The binder covers a mostly helical patch of its target, where aromatic and small nonpolar side chains lie among arginines, lysines and short glycine-containing loops. The target is an insertion element IS150 protein InsJ-like helix-turn-helix domain-containing protein from Phyllobacteriaceae, and the sequence here may be one domain of it. The binder is a 123-residue nanobody (VHH).

Target: MPNQKPLTLKQAAGIAGVSPDTVARWCKRYGIGKQLHTKAPWRVDPDGLAIVAAGDAAALKEYGGSNQ

Starting design: QVQLQESGGGLVQAGGSLRLSCTASGRDFSTYPMGWFRQAPGKDREFVAAININGETIDNAGSVKGRFTISRDNAKNTVYLQMNSLKPEDTAVYYCAAEKLPLAPGSDPEFYWGQGTQVTVSS

Backbone model:
């Protein structure tokens, strides 16, 4: 299993090769990140980031089913 | 690929309610963030509401907050828009949209669109 340490938006953006705004969009659309409250820093799940960045629909379906 | 078909539009008096449905055909509905947009006569299409793949509301347009609720049922491949306290200004063709997974990092989002359903709110 991959490491469970969450990423900041900047770290996730660097890994995925996209802007931090793109990562924030993915967090909202795909649930790959969490905020403690509205406007708090995002905490991005590295496994979810990799799935969305790869466009892997099958993995995303499994990821969504196990995430709450 | 996914094909979207809206239903539930019609004529309703101001203050009334309607529930729109959008049924998707194709695979992997549960992986698509979904949204509703509308286009009034002579105006540009505008955002109404969006829901993520986990069934959590992403956002609502300010003009519909507190009145419209987006929801989804992945087992039925269906997304809904519950519209309450309707106003004549809500008159528009309502479109369902499904956001495609990014094909490459950083690419602009692309959407599948439904054909639209007419909602008319009379005074």
């Amino acid at each position: 299993m991959p490491n469970q340490k969450p990423l900041t938006l900047k770290q996730a953006a660097g890994i995925a090769g996209v802007s931090p705004d793109t990562v924030a969009r993915w967090c909202k659309r795909y649930g790959i990140g969490k905020q403690l409250h509205t406007k708090a820093p995002w905490r991005v799940d590295p496994d979810g980031l990799a799935i969305v960045a790869a466009g892997d629909a099958a993995a995303l379906k499994e990821y969504g089913g196990s995430n709450q | 690929q996914v094909q979207l078909q809206e239903s539930g539009g019609g004529l309703v008096q101001a203050g009334g309610s309607l529930r729109l449905s959008c049924t998707a055909s194709g695979r992997d509905f549960s992986t698509y963030p979904m949204g509703w947009f509308r286009q009034a006569p002579g105006k540009d299409r505008e955002f109404v509401a969006a829901i993520n793949i986990n069934g959590e509301t992403i956002d609502n347009a300010g003009s519909v907050k507190g009145r419209f609720t987006i929801s989804r049922d992945n087992a039925k491949n269906t997304v809904y828009l519950q519209m309450n306290s309707l106003k004549p200004e809500d008159t528009a063709v309502y479109y369902c949209a499904a956001e495609k997974l990014p094909l490459a990092p950083g690419s602009d989002p692309e959407f599948y669109w439904g054909q639209g359903t007419q909602v008319t709110v009379s005074s």

Residues are numbered sequentially along each chain, not by an antibody scheme, and all mutations are in the binder. Every structure and outcome here is a computed prediction, with nothing measured at the bench. Each variant is built on the current lead and compared with it. The first lead is the starting design, which has no reliable pose on the target.

## Variant 1

L101->I and G106->L, both in CDR3, are predicted to be harmful. Neither the starting design nor the variant docks with confidence, so contacts cannot explain the difference. Both mutations are dropped.

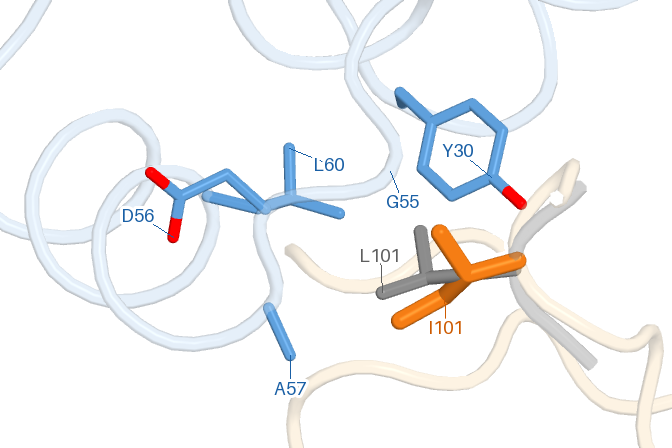
L101->I near target Y30, G55 and A57, with the old side chain in gray, the new one in orange and target residues in blue. Here and below, any dashes link polar atoms that lie close in one sampled model; the text goes by what most predictions agree on, which may be fewer bonds.

## Variant 2

With E56->K in CDR2 and E99->W, L101->H and P105->I in CDR3, the modelled interface deteriorates. The binder's placement remains uncertain, and no single mutation can be blamed. The starting design stays the current lead.

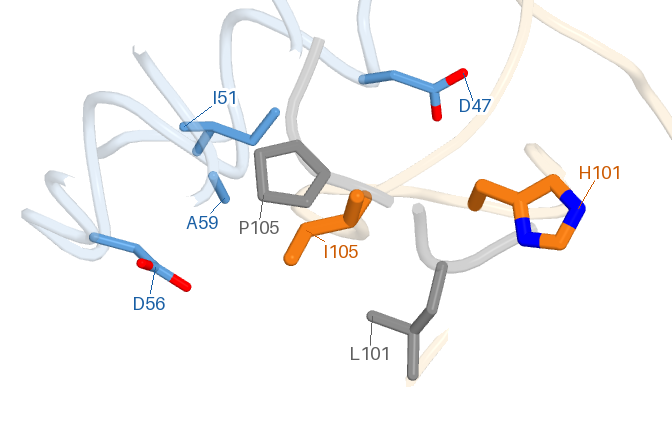
P105->I and L101->H near target D47, I51 and D56, with the old binder laid onto the new pose.

## Variant 3

P105->G and S107->E change CDR3, and the modelled interface improves. A definite pose appears, in which E107 rests against target V18 and hydrogen-bonds to target S19 and T22, including the S19 backbone. A carboxylate suits this cluster of hydrogen-bond donors. G105 has no consistent partner, though replacing proline may free the loop to settle. Both mutations carry forward.

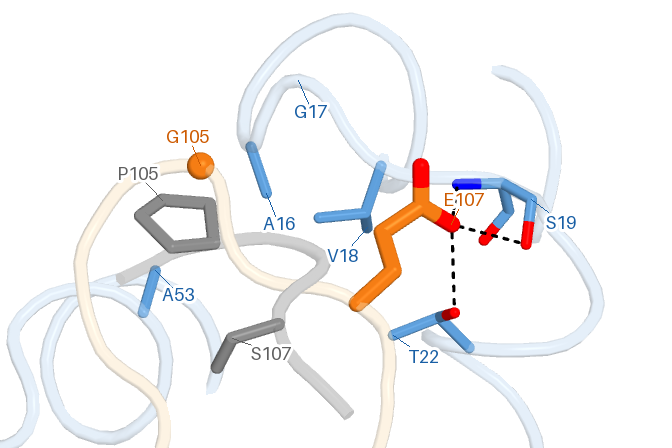
S107->E and P105->G with target A16, V18, S19 and T22.

## Variant 4

N54->D in CDR2 with P102->F in CDR3 is predicted to be very harmful. In the current lead, N54 grazes target G31 and P102 sits against target W26 and V52. The variant loses its defined pose. Phenylalanine may be too large for the proline's site, but the new charge at 54 could also contribute.

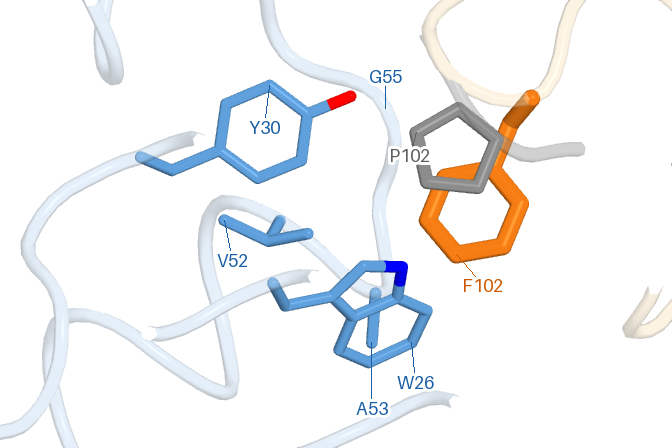
P102->F with target W26, Y30 and V52.

## Variant 5

T31->V in CDR1 joins A104->Y, P109->L and F111->Y in CDR3, and the set is predicted to be helpful. V31 keeps threonine's contacts with target A57, L60 and K61, and a methyl in place of a hydroxyl plausibly suits that largely nonpolar spot. Position 104 still only brushes target A53, and 111 has no stable contact before or after. Position 109 trades packing against target R25 for a light touch on R29, while binder I58 leaves target K28. The contacts do not single out a cause, and all four mutations enter the current lead.

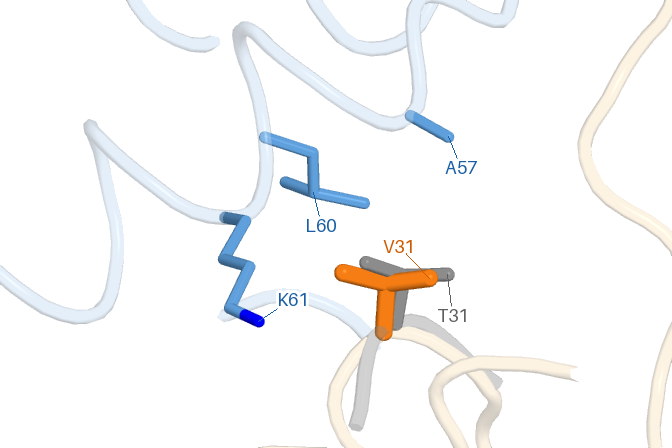
T31->V with target A57, L60 and K61.

## Variant 6

With V31->D alone, the modelled interface deteriorates sharply. Valine's packing against target A57, L60 and K61 gives way to an uncertain pose. Despite the nearby lysine, the likely problem is the cost of stripping water from a carboxylate beside alanine and leucine. V31 stays.

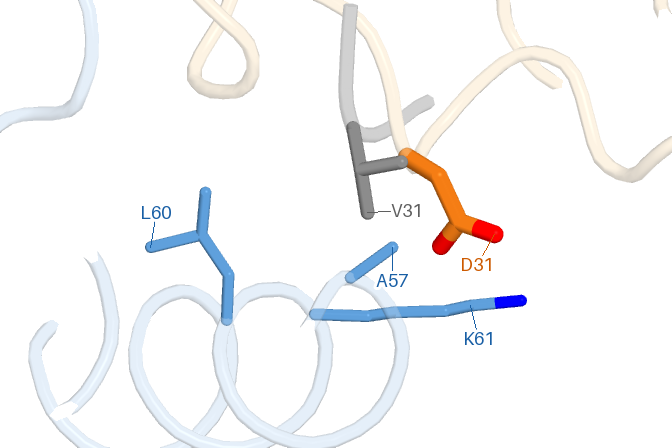
V31->D with target A57, L60 and K61.

## Variant 7

I53->N in CDR2 and Y104->M in CDR3 are predicted to be harmful. Position 53 keeps its backbone hydrogen bond to target R29 but stops packing against target Y30 and L60. M104, like the tyrosine, just reaches target A53. The lost nonpolar packing seems to outweigh a new hydrogen bond from binder N54 to target Q68.

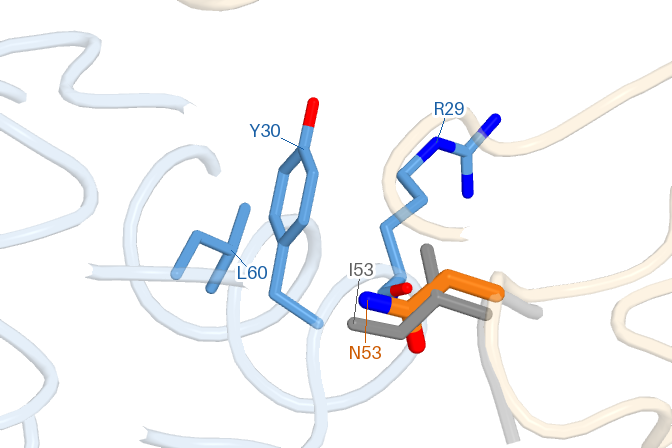
I53->N with target R29, Y30 and L60.

## Variant 8

Pairing I53->E with L101->Y makes the modelled interface much worse. In the current lead, I53 lies against target Y30 and L60, and L101 against target Y30, G55 and A57. The variant cannot be placed reliably. A charge on one side of Y30, a bulkier ring on the other, or both may disrupt this packing.

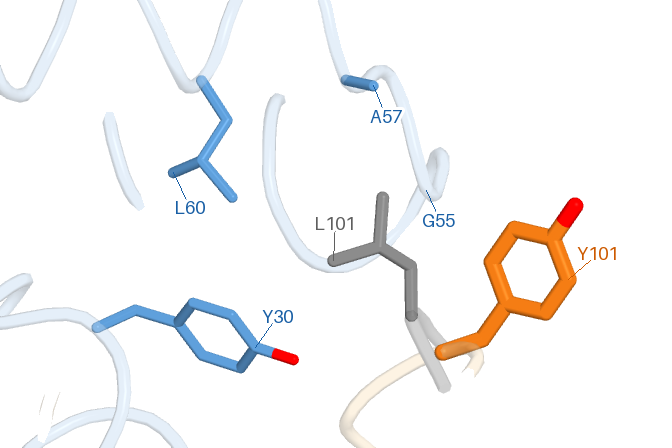
L101->Y near target Y30, G55 and A57, with the variant laid onto the earlier design's pose.

## Variant 9

The CDR3 mutations E99->I and P102->F are predicted to do severe harm. E99 normally forms a salt bridge with target R29, which isoleucine cannot supply, and P102 fits against target W26 and V52. No dependable pose survives. Phenylalanine at 102 is again suspect, but again it is not tested alone.

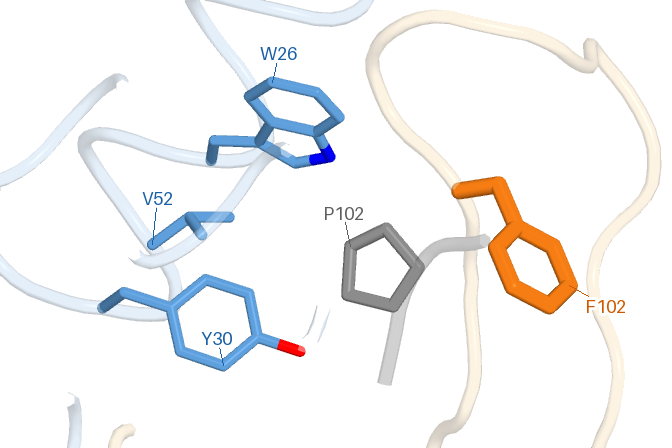
P102->F near target W26, Y30 and V52, with the variant laid onto the earlier design's pose.

## Variant 10

After I53->L and Y104->E, the modelled interface deteriorates. L53 retains the backbone bond to target R29 and the packing against Y30, but misses L60. E104 loses the faint contact with target A53. Elsewhere, binder L101 and L103 pick up target L60 and G55 respectively, while E107 loses a hydrogen bond to target S19. The rearrangement apparently costs more than it returns.

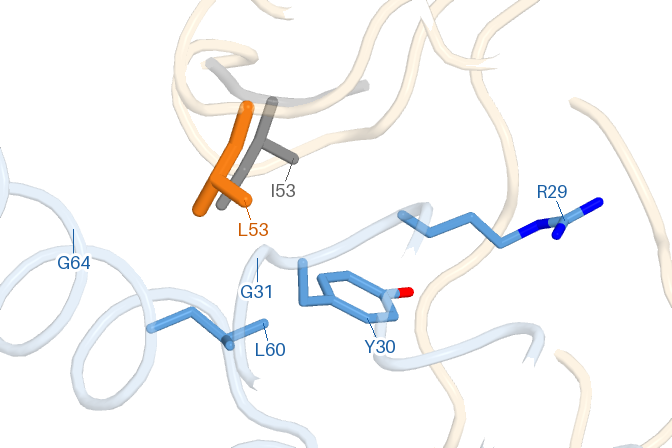
I53->L with target R29, Y30 and L60.

## Variant 11

V31->Q, N52->Y, P102->I and Y104->E span all three CDRs and are predicted to be very harmful. The pose becomes unreliable. In the current lead, V31 and P102 cover nonpolar patches, Y104 skims target A53, and N52 lies against target R29 while hydrogen-bonding to the K28 backbone. With so many sites disturbed, the damage cannot be apportioned.

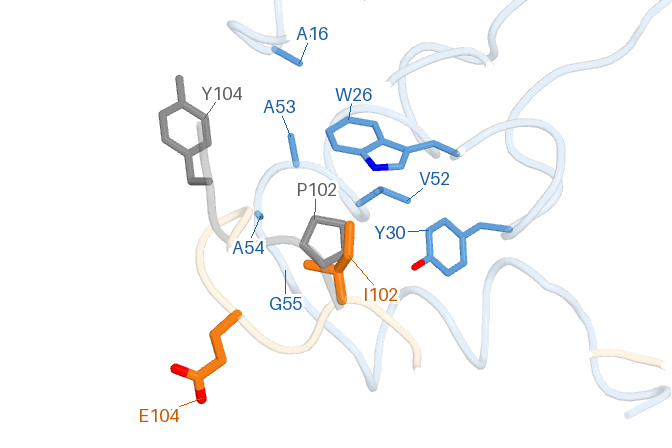
P102->I and Y104->E with target A16, W26, V52 and A53.

## Variant 12

On its own, P102->A is predicted to be harmful. Alanine still meets target W26 but no longer reaches V52. This isolates the value of the proline, whose ring probably both fills the space between those residues and holds CDR3 in shape. P102 stays.

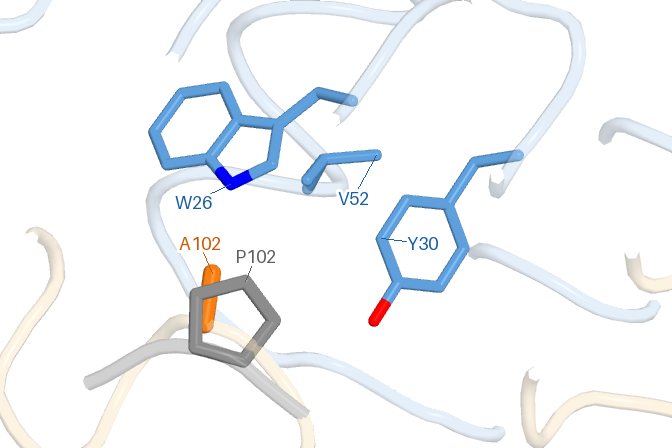
P102->A with target W26, Y30 and V52.

## Variant 13

With I53->L and Y104->S, the modelled interface worsens. L53 keeps target Y30 but loses both L60 and the backbone bond to R29, while S104 remains at the edge of target A53. Both L53 variants suggest that isoleucine's branching fits better, although both also remove Y104.

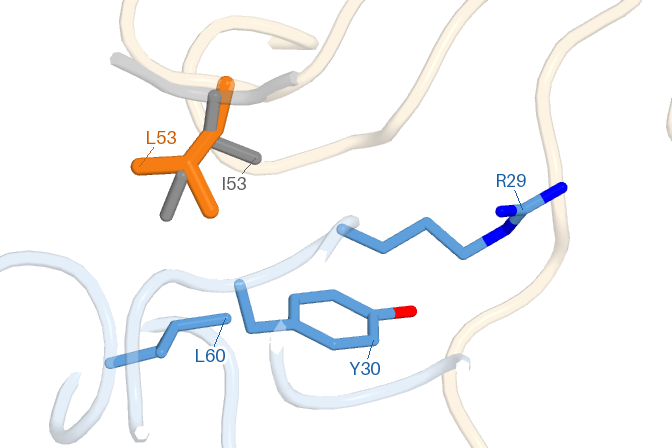
I53->L beside target R29, Y30 and L60.

## Variant 14

P33->G in CDR1 and G105->Y in CDR3 bring a large deterioration in the modelled interface. Beforehand, P33 rests on target R29 and Y30, and G105 has no regular partner. Afterwards the binder has no clear placement. Glycine removes a packing surface and may loosen CDR1, while tyrosine may crowd CDR3.

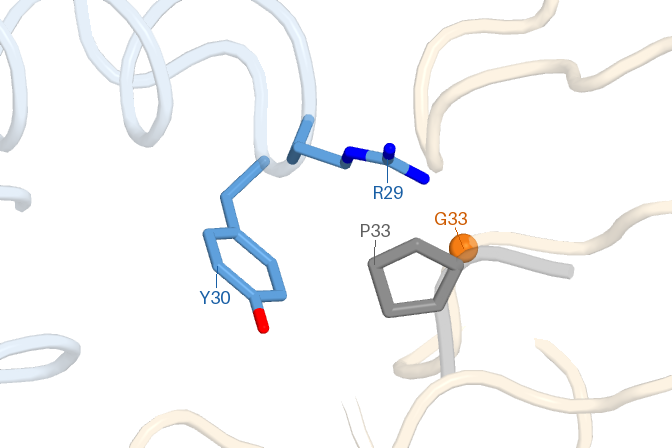
P33->G with target R29 and Y30.

## Variant 15

V31->S together with G105->L is predicted to be harmful. S31 hydrogen-bonds to the backbone of target A57 and K61 and still lies against A57, but gives up valine's packing with L60 and K61. L105 gains a contact with target A16. The new bonds may not repay the lost nonpolar contact, or the loop may need glycine at 105.

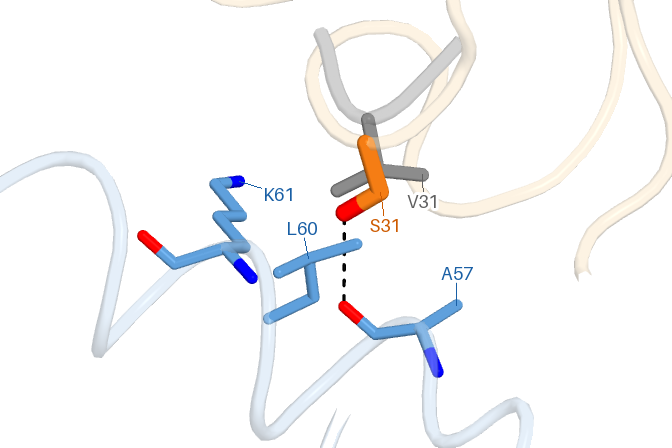
V31->S with target A57, L60 and K61.

## Variant 16

N52->S and L109->I are predicted to be harmless, leaving the interface about level. S52 stays against target R29 but loses the hydrogen bond to the K28 backbone. Position 109 moves from grazing target R29 to packing against R25. Binder T57 meets target K28, and binder D59 and E99 gain salt bridges to target R29 and R25 respectively, while binder I58 and E99 stop packing against R29. Gains and losses seem to cancel, and neither mutation is kept.

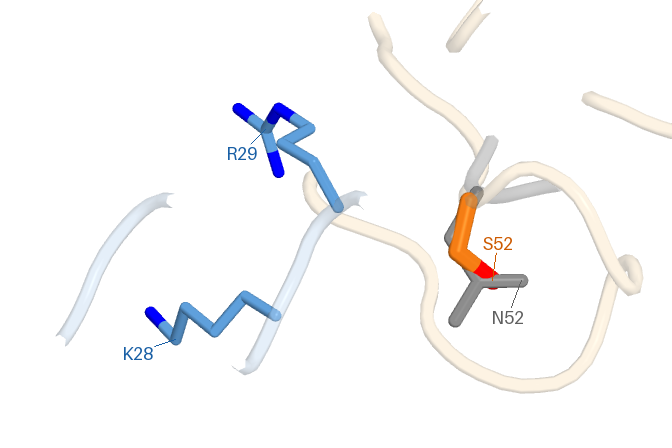
N52->S with target K28 and R29.

## Variant 17

With D28->T in CDR1 and G106->R in CDR3, the modelled interface improves. Binder position 28 exchanges a salt bridge with target K61 for packing against A57. R106 lightly touches target V18 and W26, where glycine had no lasting contact.

Binder R27 gains a backbone hydrogen bond to target K61, P102 gains one to target G55, and Y104 settles against target A16, although I53 loses target L60. The benefit may come from this reseating of the loops more than from either side chain directly. Both mutations carry forward.

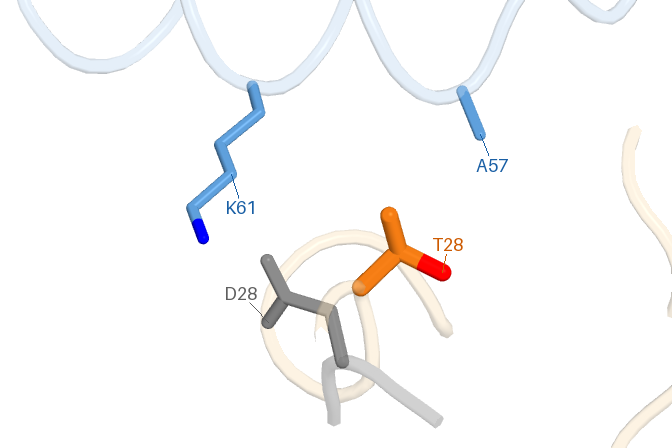
D28->T with target A57 and K61.

## Variant 18

The single CDR2 mutation N54->M is predicted to be helpful. Asparagine only grazes target G31, whereas methionine packs against both Y30 and G31. Its longer, flexible, nonpolar side chain probably extends the cover over the tyrosine ring. M54 is kept.

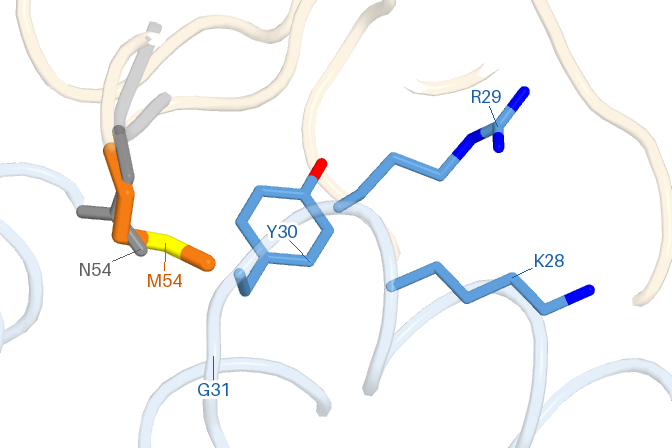
N54->M with target R29, Y30 and G31.

## The resulting design

Variant 18 is the best design overall, with a confidently modelled interface that is predicted to be far better than the starting one. It carries D28->T, T31->V, N54->M, A104->Y, P105->G, G106->R, S107->E, P109->L and F111->Y.

Final sequence: QVQLQESGGGLVQAGGSLRLSCTASGRTFSVYPMGWFRQAPGKDREFVAAINIMGETIDNAGSVKGRFTISRDNAKNTVYLQMNSLKPEDTAVYYCAAEKLPLYGREDLEYYWGQGTQVTVSS

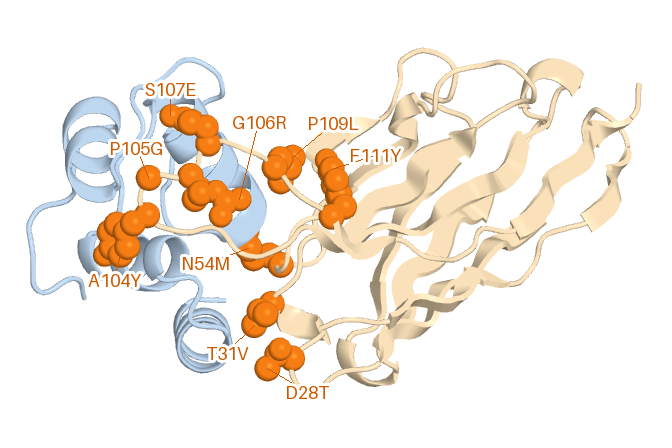
The whole final complex, with the target in pale blue, the binder in pale orange and side chains that differ from the start as orange spheres.

## What this target wants from a binder

The predictions favor close nonpolar packing around target Y30, supplied by binder P33, I53, M54, L101 and P102, with V31 covering the adjoining target A57, L60 and K61. Single mutations give the clearest evidence: methionine over asparagine at 54, proline over alanine at 102, and valine far ahead of aspartate at 31.

Around this core, the models favor specific polar partners. Binder E99 pairs with target R29, and E107 hydrogen-bonds to target S19 and T22. Binder N52 bonds to the target K28 backbone, though serine is tolerated there alongside I109. Backbone hydrogen bonds from binder I53, P102, Y104 and G105 suggest that loop shape matters too. Binder T28, Y104 and L109 add packing at the rim, but like E107 they arrive only in combinations.

The predictions argue against a negative charge at 31 and against trimming P102 to alanine. Less certainly, because the mutations come in groups, they also disfavor polar residues or leucine at 53, bulky residues at 102 and 105, tyrosine at 101, and the loss of P33 or E99. Extra hydrogen bonds do not rescue the variants that give up nonpolar packing at 31 or 53.